# Changing a minibinder's interface with Elongin-B

The binder covers a surface of Elongin-B formed by the exposed edge of a β-sheet, with the end of a helix on one side and a stretch of sheet and loop on the other. A minibinder of 65 residues, it lays its third strand along this edge through backbone hydrogen bonds. All structures here are modeled, and every effect on binding is an estimate that awaits experimental testing.

Target sequence: MDVFLMIRRHKTTIFTDAKESSTVFELKRIVEGILKRPPEEQRLYKDDQLLDDGKTLGECGFTSQTARPQAPATVGLAFRAALAVLELTL

Starting binder: DDDDVEISVEVVRDPGGRRFYVFVERRNGDRFIFVSNSRAELPEAIRRFADEARREFGLPFEALQ

Folding the sequences together gives this model.
């Protein structure tokens, strides 16, 4: 089943579809192709909840009934918080 | 005359050859990317999101084809 998403960071919005059975990591690969940042620099959110790479979009609560083409679900995207954390761990 | 909207459409092939992107940018810096698995499907991808793009962001549907 397809889910329809808006991936949003600052002034950027990516409109994409994905399989409900695809993983958060696979969604990060789509973002990588567009914004040129690797998955390890990305954080994806549903509302305020950070999404785990290994979970499917369906497991995160994105369903074909709630993430529709005329009303796509929003995925939050951040880079700077992840980069700041990585810098601290060096 | 739509001075607060400037649409720049760029079709960029993913280095893996699997995805095509339409980039739309407003003068205020808002940027929208529509993703498709093929160039032939780009108009359909835009149509699938058109109501949301028009309602939320004011993007002219016809200019994105």
């Amino acid at each position: 089943m397809d889910v329809f998403l808006m991936i949003r960071r600052h002034k950027t919005t990516i409109f994409t579809d994905a399989k409900e059975s695809s993983t958060v990591f696979e969604l990060k690969r789509i973002v990588e192709g567009i914004l040129k940042r690797p998955p390890e620099e990305q954080r994806l959110y549903k509302d305020d909840q950070l999404l785990d790479d290994g979970k499917t979009l369906g497991e995160c609560g994105f369903t074909s009934q709630t993430a529709r083409p005329q009303a796509p679900a929003t995925v939050g995207l951040a880079f700077r918080a992840a980069l700041a954390v990585l810098e601290l761990t060096l | 005359d739509d001075d607060d909207v400037e649409i720049s459409v760029e079709v960029v092939r993913d280095p893996g050859g699997r995805r095509f992107y339409v980039f739309v940018e407003r003068r205020n810096g808002d940027r929208f990317i529509f993703v498709s698995n093929s160039r032939a499907e780009l108009p359909e991808a835009i149509r699938r999101f058109a109501d949301e793009a028009r309602r939320e962001f004011g993007l002219p549907f016809e200019a994105l084809q």

Each mutant is built from and compared with the current lead, initially the starting binder. Changes always refer to binder residues.

## Mutant 1: F34Q

Binder Phe34, on the third strand, rests against target Phe15. Glutamine here is predicted to be deleterious, and the change is dropped. The mutant has no reliably modeled placement on the target, perhaps because a polar amide is a poor partner for an aromatic ring.

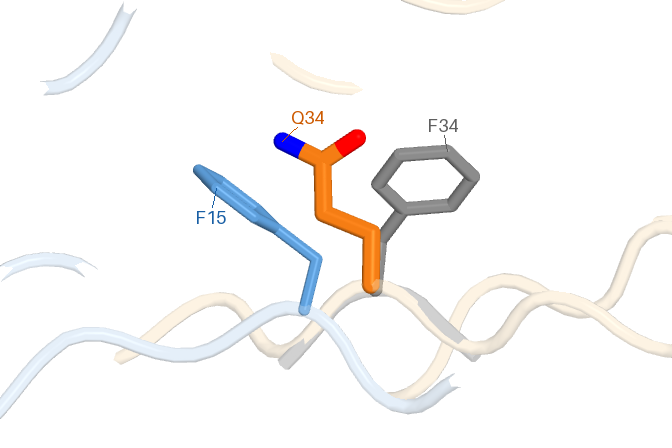
F34Q beside target Phe15, with the old side chain gray, the new one orange and the target's residue blue. Only one of the repeated predictions is pictured each time, with dashes for its possible hydrogen bonds; the description keeps to bonds found in a majority of the models.

## Mutant 2: F49D

Phe49, in the binder's helix, lies among target Phe4, Phe15, Thr16 and Pro72. Predicted affinity is lower with aspartate, so the current lead stands. No dependable binding arrangement emerges. Burying a charge in this largely nonpolar pocket is probably costly.

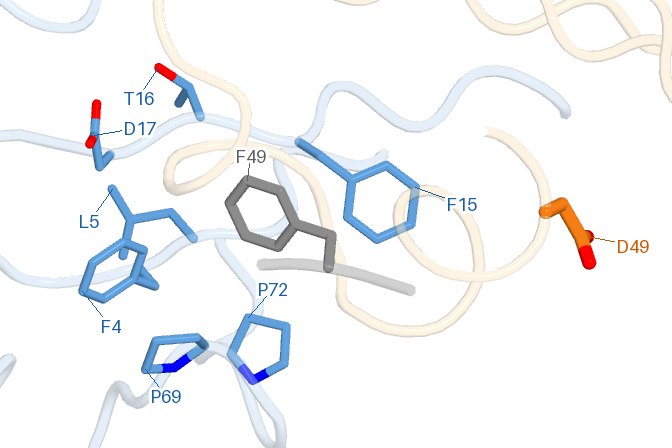
F49D laid onto the earlier design's pose, with target Phe4, Phe15, Thr16 and Pro72.

## Mutant 3: E52I

Binder Glu52, one helical turn along, touches target Pro72. Isoleucine is predicted to be highly beneficial, and this mutant becomes the current lead. The partner is still Pro72, suggesting that a branched hydrocarbon suits the proline ring better than a charged side chain does.

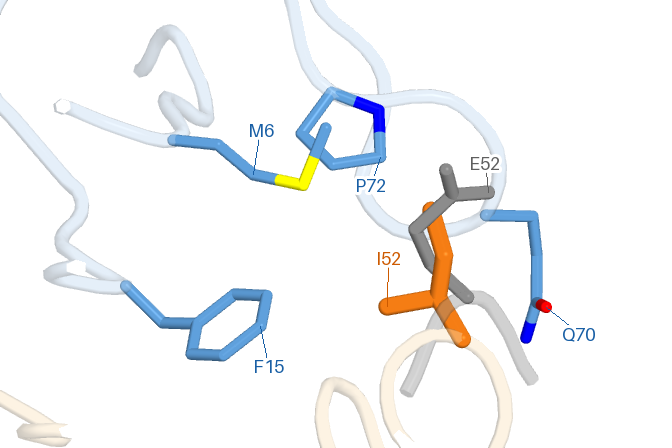
E52I with target Met6, Phe15, Gln70 and Pro72.

## Mutant 4: F34L

Leucine now replaces binder Phe34, the neighbor of target Phe15. The change is predicted to be neutral and is not kept. Leu34 maintains that contact, although binder Arg19, Phe23 and Phe32 lose theirs with target Ile30, Ile34 and Phe15, respectively. Set beside F34Q, this suggests that the position needs nonpolar character more than an aromatic ring.

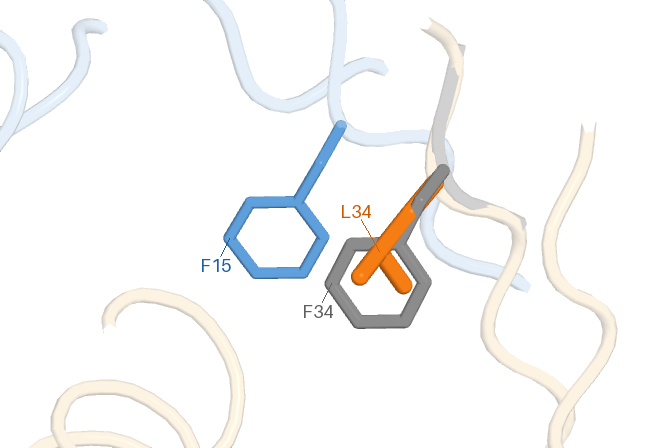
F34L next to target Phe15.

## Mutant 5: Y21I and F57L

Tyr21, on the binder's second strand, meets Gly33 and Ile34 of the target helix, while binder Phe57 covers target Met6, Arg8 and Phe15. The pair of changes is predicted to destabilize the complex and is discarded.

Ile21 only grazes target Ile34, and Leu57 target Arg8. Binder Phe49 also loses contact with target Phe4 and Thr16, and binder Arg55 loses its hydrogen bond to the backbone of target Gln70. The smaller side chains seem to lack reach, but their effects cannot be separated.

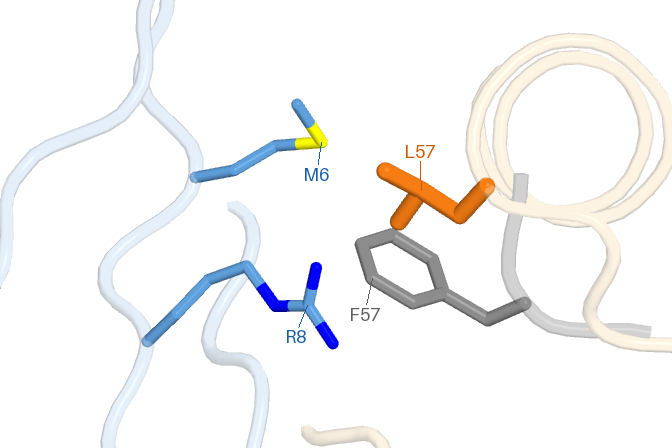
F57L with target Met6 and Arg8, the old binder laid onto the new pose.

## Mutant 6: A53H

Ala53, in the binder's helix, lightly brushes target Phe15. Histidine is predicted to be very harmful, so alanine stays. His53 finds no consistent partner, and binder Phe49 parts from target Phe4 and Pro72. A bulky ring here may keep the helix from seating properly.

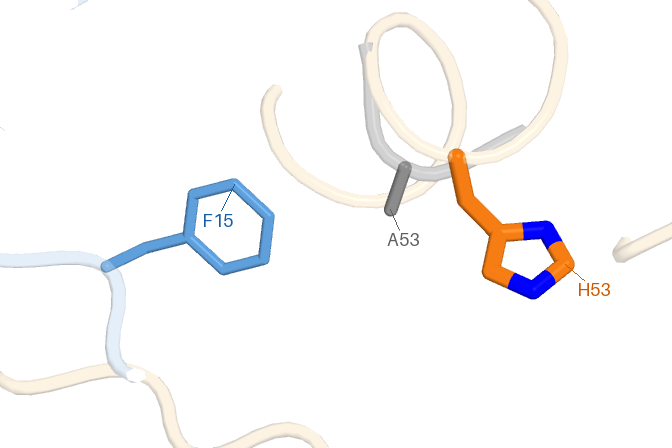
A53H near target Phe15.

## Mutant 7: N37H

Asn37 sits in the loop after the binder's third strand and has no lasting contact with the target. Histidine is predicted to be helpful and joins the current lead. It just reaches target Asp17. A polar interaction with the carboxylate is plausible, though so faint a contact explains little.

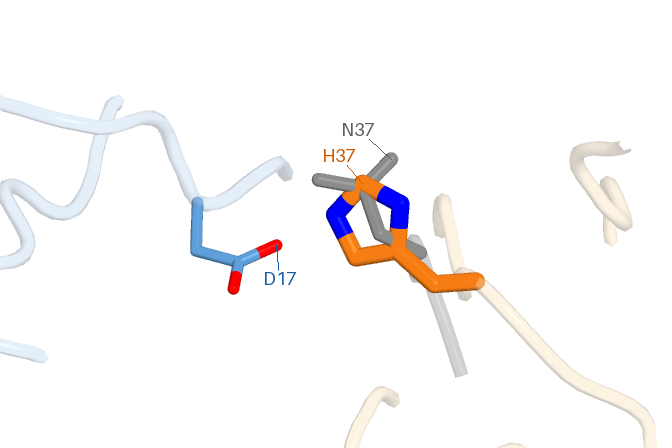
N37H with target Asp17.

## Mutant 8: R19L

Arg19, in a binder loop, leans on Ile30 of the target helix. Predicted affinity is lower with leucine, which is set aside. Leu19 scarcely reaches Ile30, while binder Ile52 gains contact with target Phe15. These shifts do not clearly account for the result.

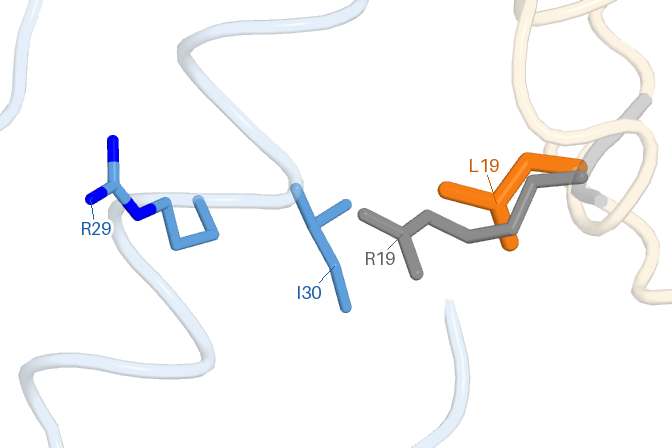
R19L beside target Arg29 and Ile30.

## Mutant 9: R19H and D30Y

This mutant replaces binder Arg19, which touches target Ile30, and binder Asp30, which skims target Lys11 from the third strand. Together the changes are predicted to be strongly deleterious, and neither is retained.

Tyr30 settles against Lys11 and binder Val12 meets target Gly33, but His19 has no stable contact and binder Arg55 loses its hydrogen bond to target Gln70. The losses may outweigh the gains, though neither change can be blamed alone.

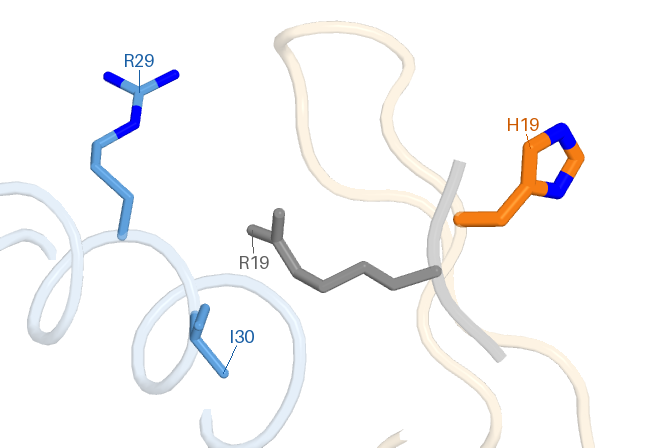
R19H beside target Arg29 and Ile30.

## Mutant 10: F32W

Binder Phe32, on the third strand, lies across target Thr13 and Phe15. Tryptophan is predicted to be harmful, leaving the current lead in place. Trp32 keeps both partners, but binder Phe49 loses target Phe4 and Pro72. The larger ring may push the neighboring binder helix out of position.

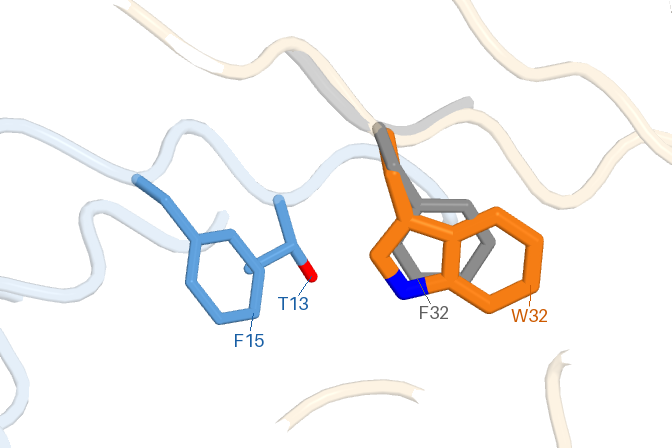
F32W with target Thr13 and Phe15.

## Mutant 11: I33V and F34Q

Binder Ile33 pairs its backbone with target Thr13 and Phe15 and sets its side chain against target Ile14 and Ile34. Binder Phe34 touches target Phe15. The double change is predicted to destabilize the complex and is not adopted.

Val33 preserves the isoleucine's contacts, and Gln34 hydrogen-bonds to the Phe15 backbone. Binder Ile52 gains target Phe15 and Gln70, whereas binder Phe49 loses target Phe4, Thr16 and Pro72. Glutamine is the likelier cause, since it is also predicted to be harmful alone.

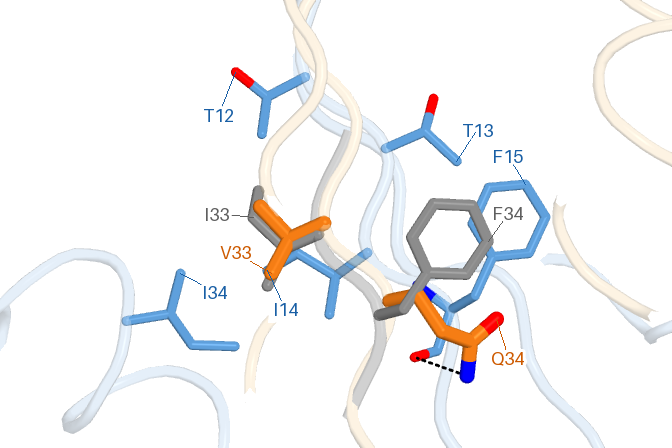
I33V and F34Q with target Thr13, Ile14, Phe15 and Ile34.

## Mutant 12: E6V and E56R

Neither Glu6, in a binder loop, nor Glu56, in the binder's helix, holds a persistent contact with the target. Predicted affinity is much higher with the two changes, and both enter the current lead.

Val6 remains without a target partner, while Arg56 lies against target Met6, close to the similarly charged target Arg8. Binder Arg48 recovers a salt bridge to target Asp17 seen in the starting complex, and binder Phe57 gains target Thr13. Arginine's long hydrocarbon stem may suit methionine well enough to offset the repulsion, but an indirect contribution from Val6 cannot be excluded.

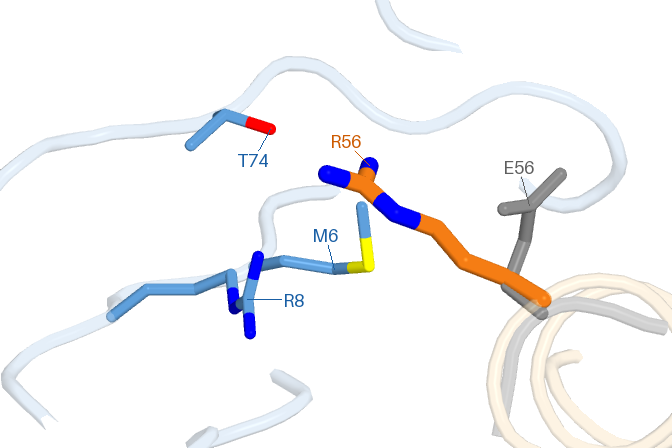
E56R with target Met6, Arg8 and Thr74.

## Mutant 13: R19A and R31M

Binder Arg19 contacts target Ile30. Binder Arg31 pairs its backbone with target Lys11 and Thr13 and also hydrogen-bonds to target Thr12. Replacing both is predicted to be harmless but of no benefit, so the current lead is unchanged.

Ala19 no longer holds Ile30, and Met31 keeps the backbone pairing without the Thr12 bond. Unless the changes offset each other, neither arginine side chain appears essential. A weakened Ile30 contact is therefore unlikely to explain the earlier results at position 19 by itself.

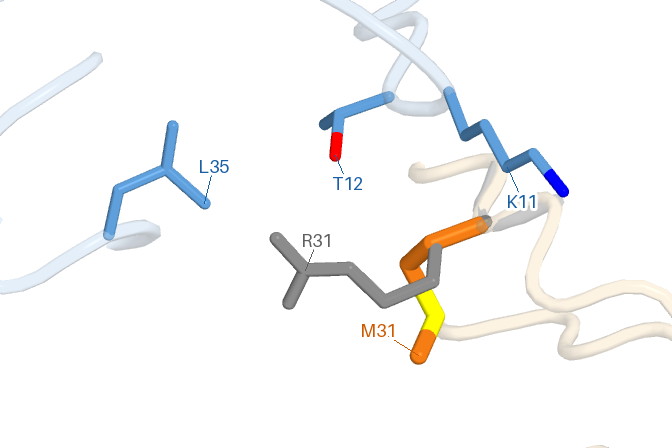
R31M with target Lys11, Thr12 and Leu35.

## Mutant 14: F49E

Glutamate replaces binder Phe49 in the pocket of target Phe4, Phe15, Thr16 and Pro72. It is predicted to destabilize the complex severely and is rejected. As with aspartate, the binder cannot be placed with any certainty, suggesting that a longer side chain does not make a carboxylate acceptable here.

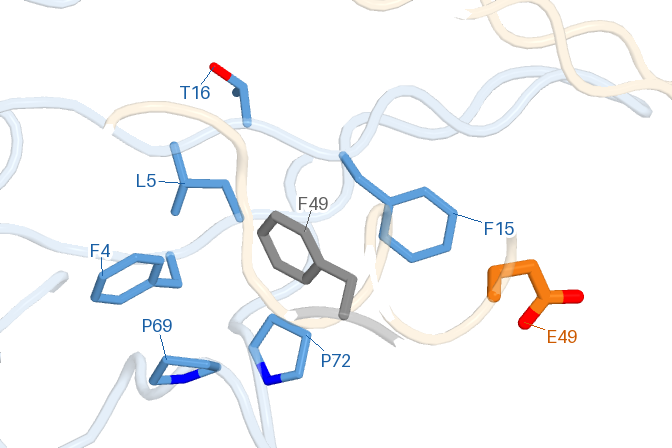
F49E laid onto the earlier design's pose, with target Phe4, Phe15, Thr16 and Pro72.

## Mutant 15: F49L

The same binder phenylalanine, touching target Phe4, Phe15, Thr16 and Pro72, now becomes leucine. Predicted affinity is much lower, and Phe49 stays.

Leu49 retains only Phe15. Elsewhere, binder Tyr21 leaves target Gly33, binder Arg31 loses its bond to target Thr12, and the salt bridge from binder Arg48 to target Asp17 breaks. Unlike binder position 34, this site seems to require a ring's size and shape as well as its nonpolar character.

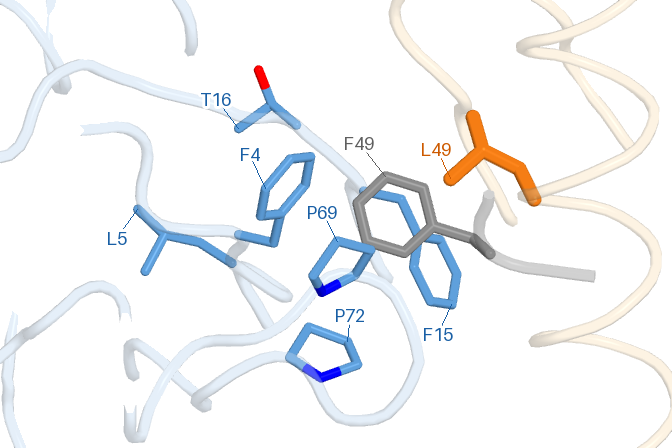
F49L among target Phe4, Phe15, Thr16 and Pro72.

## Mutant 16: F32L and A53N

Binder Phe32 spans target Thr13 and Phe15, and binder Ala53 makes glancing contact with Phe15. The combined changes are predicted to be highly deleterious and are not carried forward.

Both new side chains press against Phe15, but Leu32 misses Thr13. Binder Phe57 loses target Met6, and binder Arg48 loses its salt bridge to target Asp17. Crowding at position 53 would agree with A53H, although the loss of the Phe32 ring may also contribute.

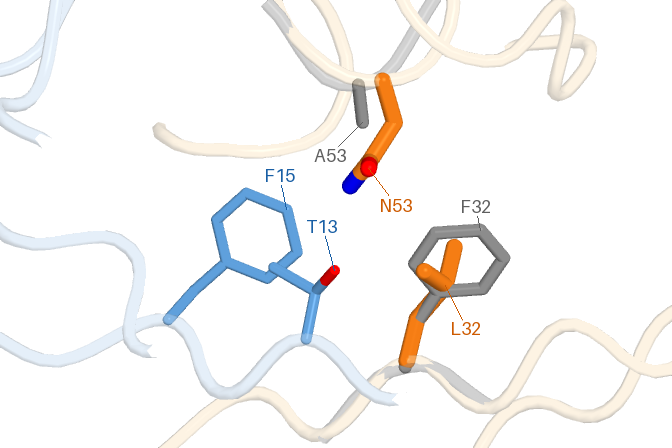
F32L and A53N with target Thr13 and Phe15.

## The resulting design

The best design overall carries E6V, N37H, E52I and E56R, and its predicted affinity is much higher than that of the starting binder. Its interface is modeled with confidence, and binder His37 now hydrogen-bonds to both the backbone and side chain of target Asp17.

Final binder: DDDDVVISVEVVRDPGGRRFYVFVERRNGDRFIFVSHSRAELPEAIRRFADIARRRFGLPFEALQ

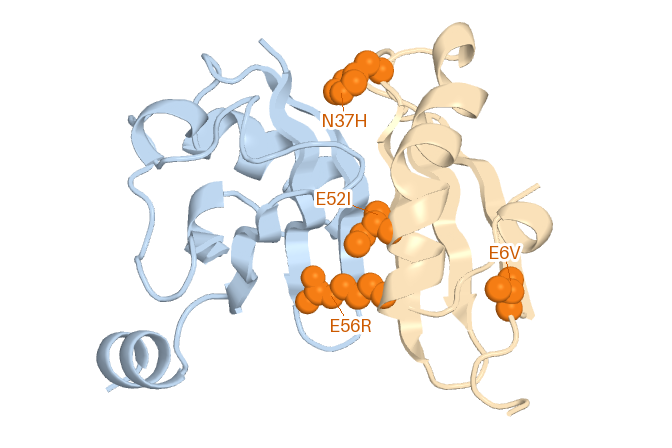
The whole final complex, with the target pale blue, the binder pale orange and the side chains that differ from the start as orange spheres.

## What Elongin-B wants from a binder

The predictions favor a strand that extends the target's sheet, with binder positions 31, 33 and 35 bonding to the backbone of target Lys11, Thr13 and Phe15. Around Phe15, they favor a closely fitted nonpolar cluster on the binder: phenylalanine at 49 and 32, phenylalanine or leucine at 34, a small alanine at 53, and isoleucine at 52 against target Pro72.

At the margins, they favor histidine at binder position 37 near target Asp17. Aromatic residues at binder positions 21 and 57, and arginine at 56 with valine at 6, are supported only as pairs. Binder position 19 remains ambiguous, with leucine disfavored but alanine tolerated alongside R31M.

The predictions argue against a negative charge or a smaller side chain at binder position 49, glutamine at 34, and extra bulk at 32 or 53. Several unfavorable changes elsewhere also loosen binder Phe49 in the models, so its fit in the pocket is worth checking after any change.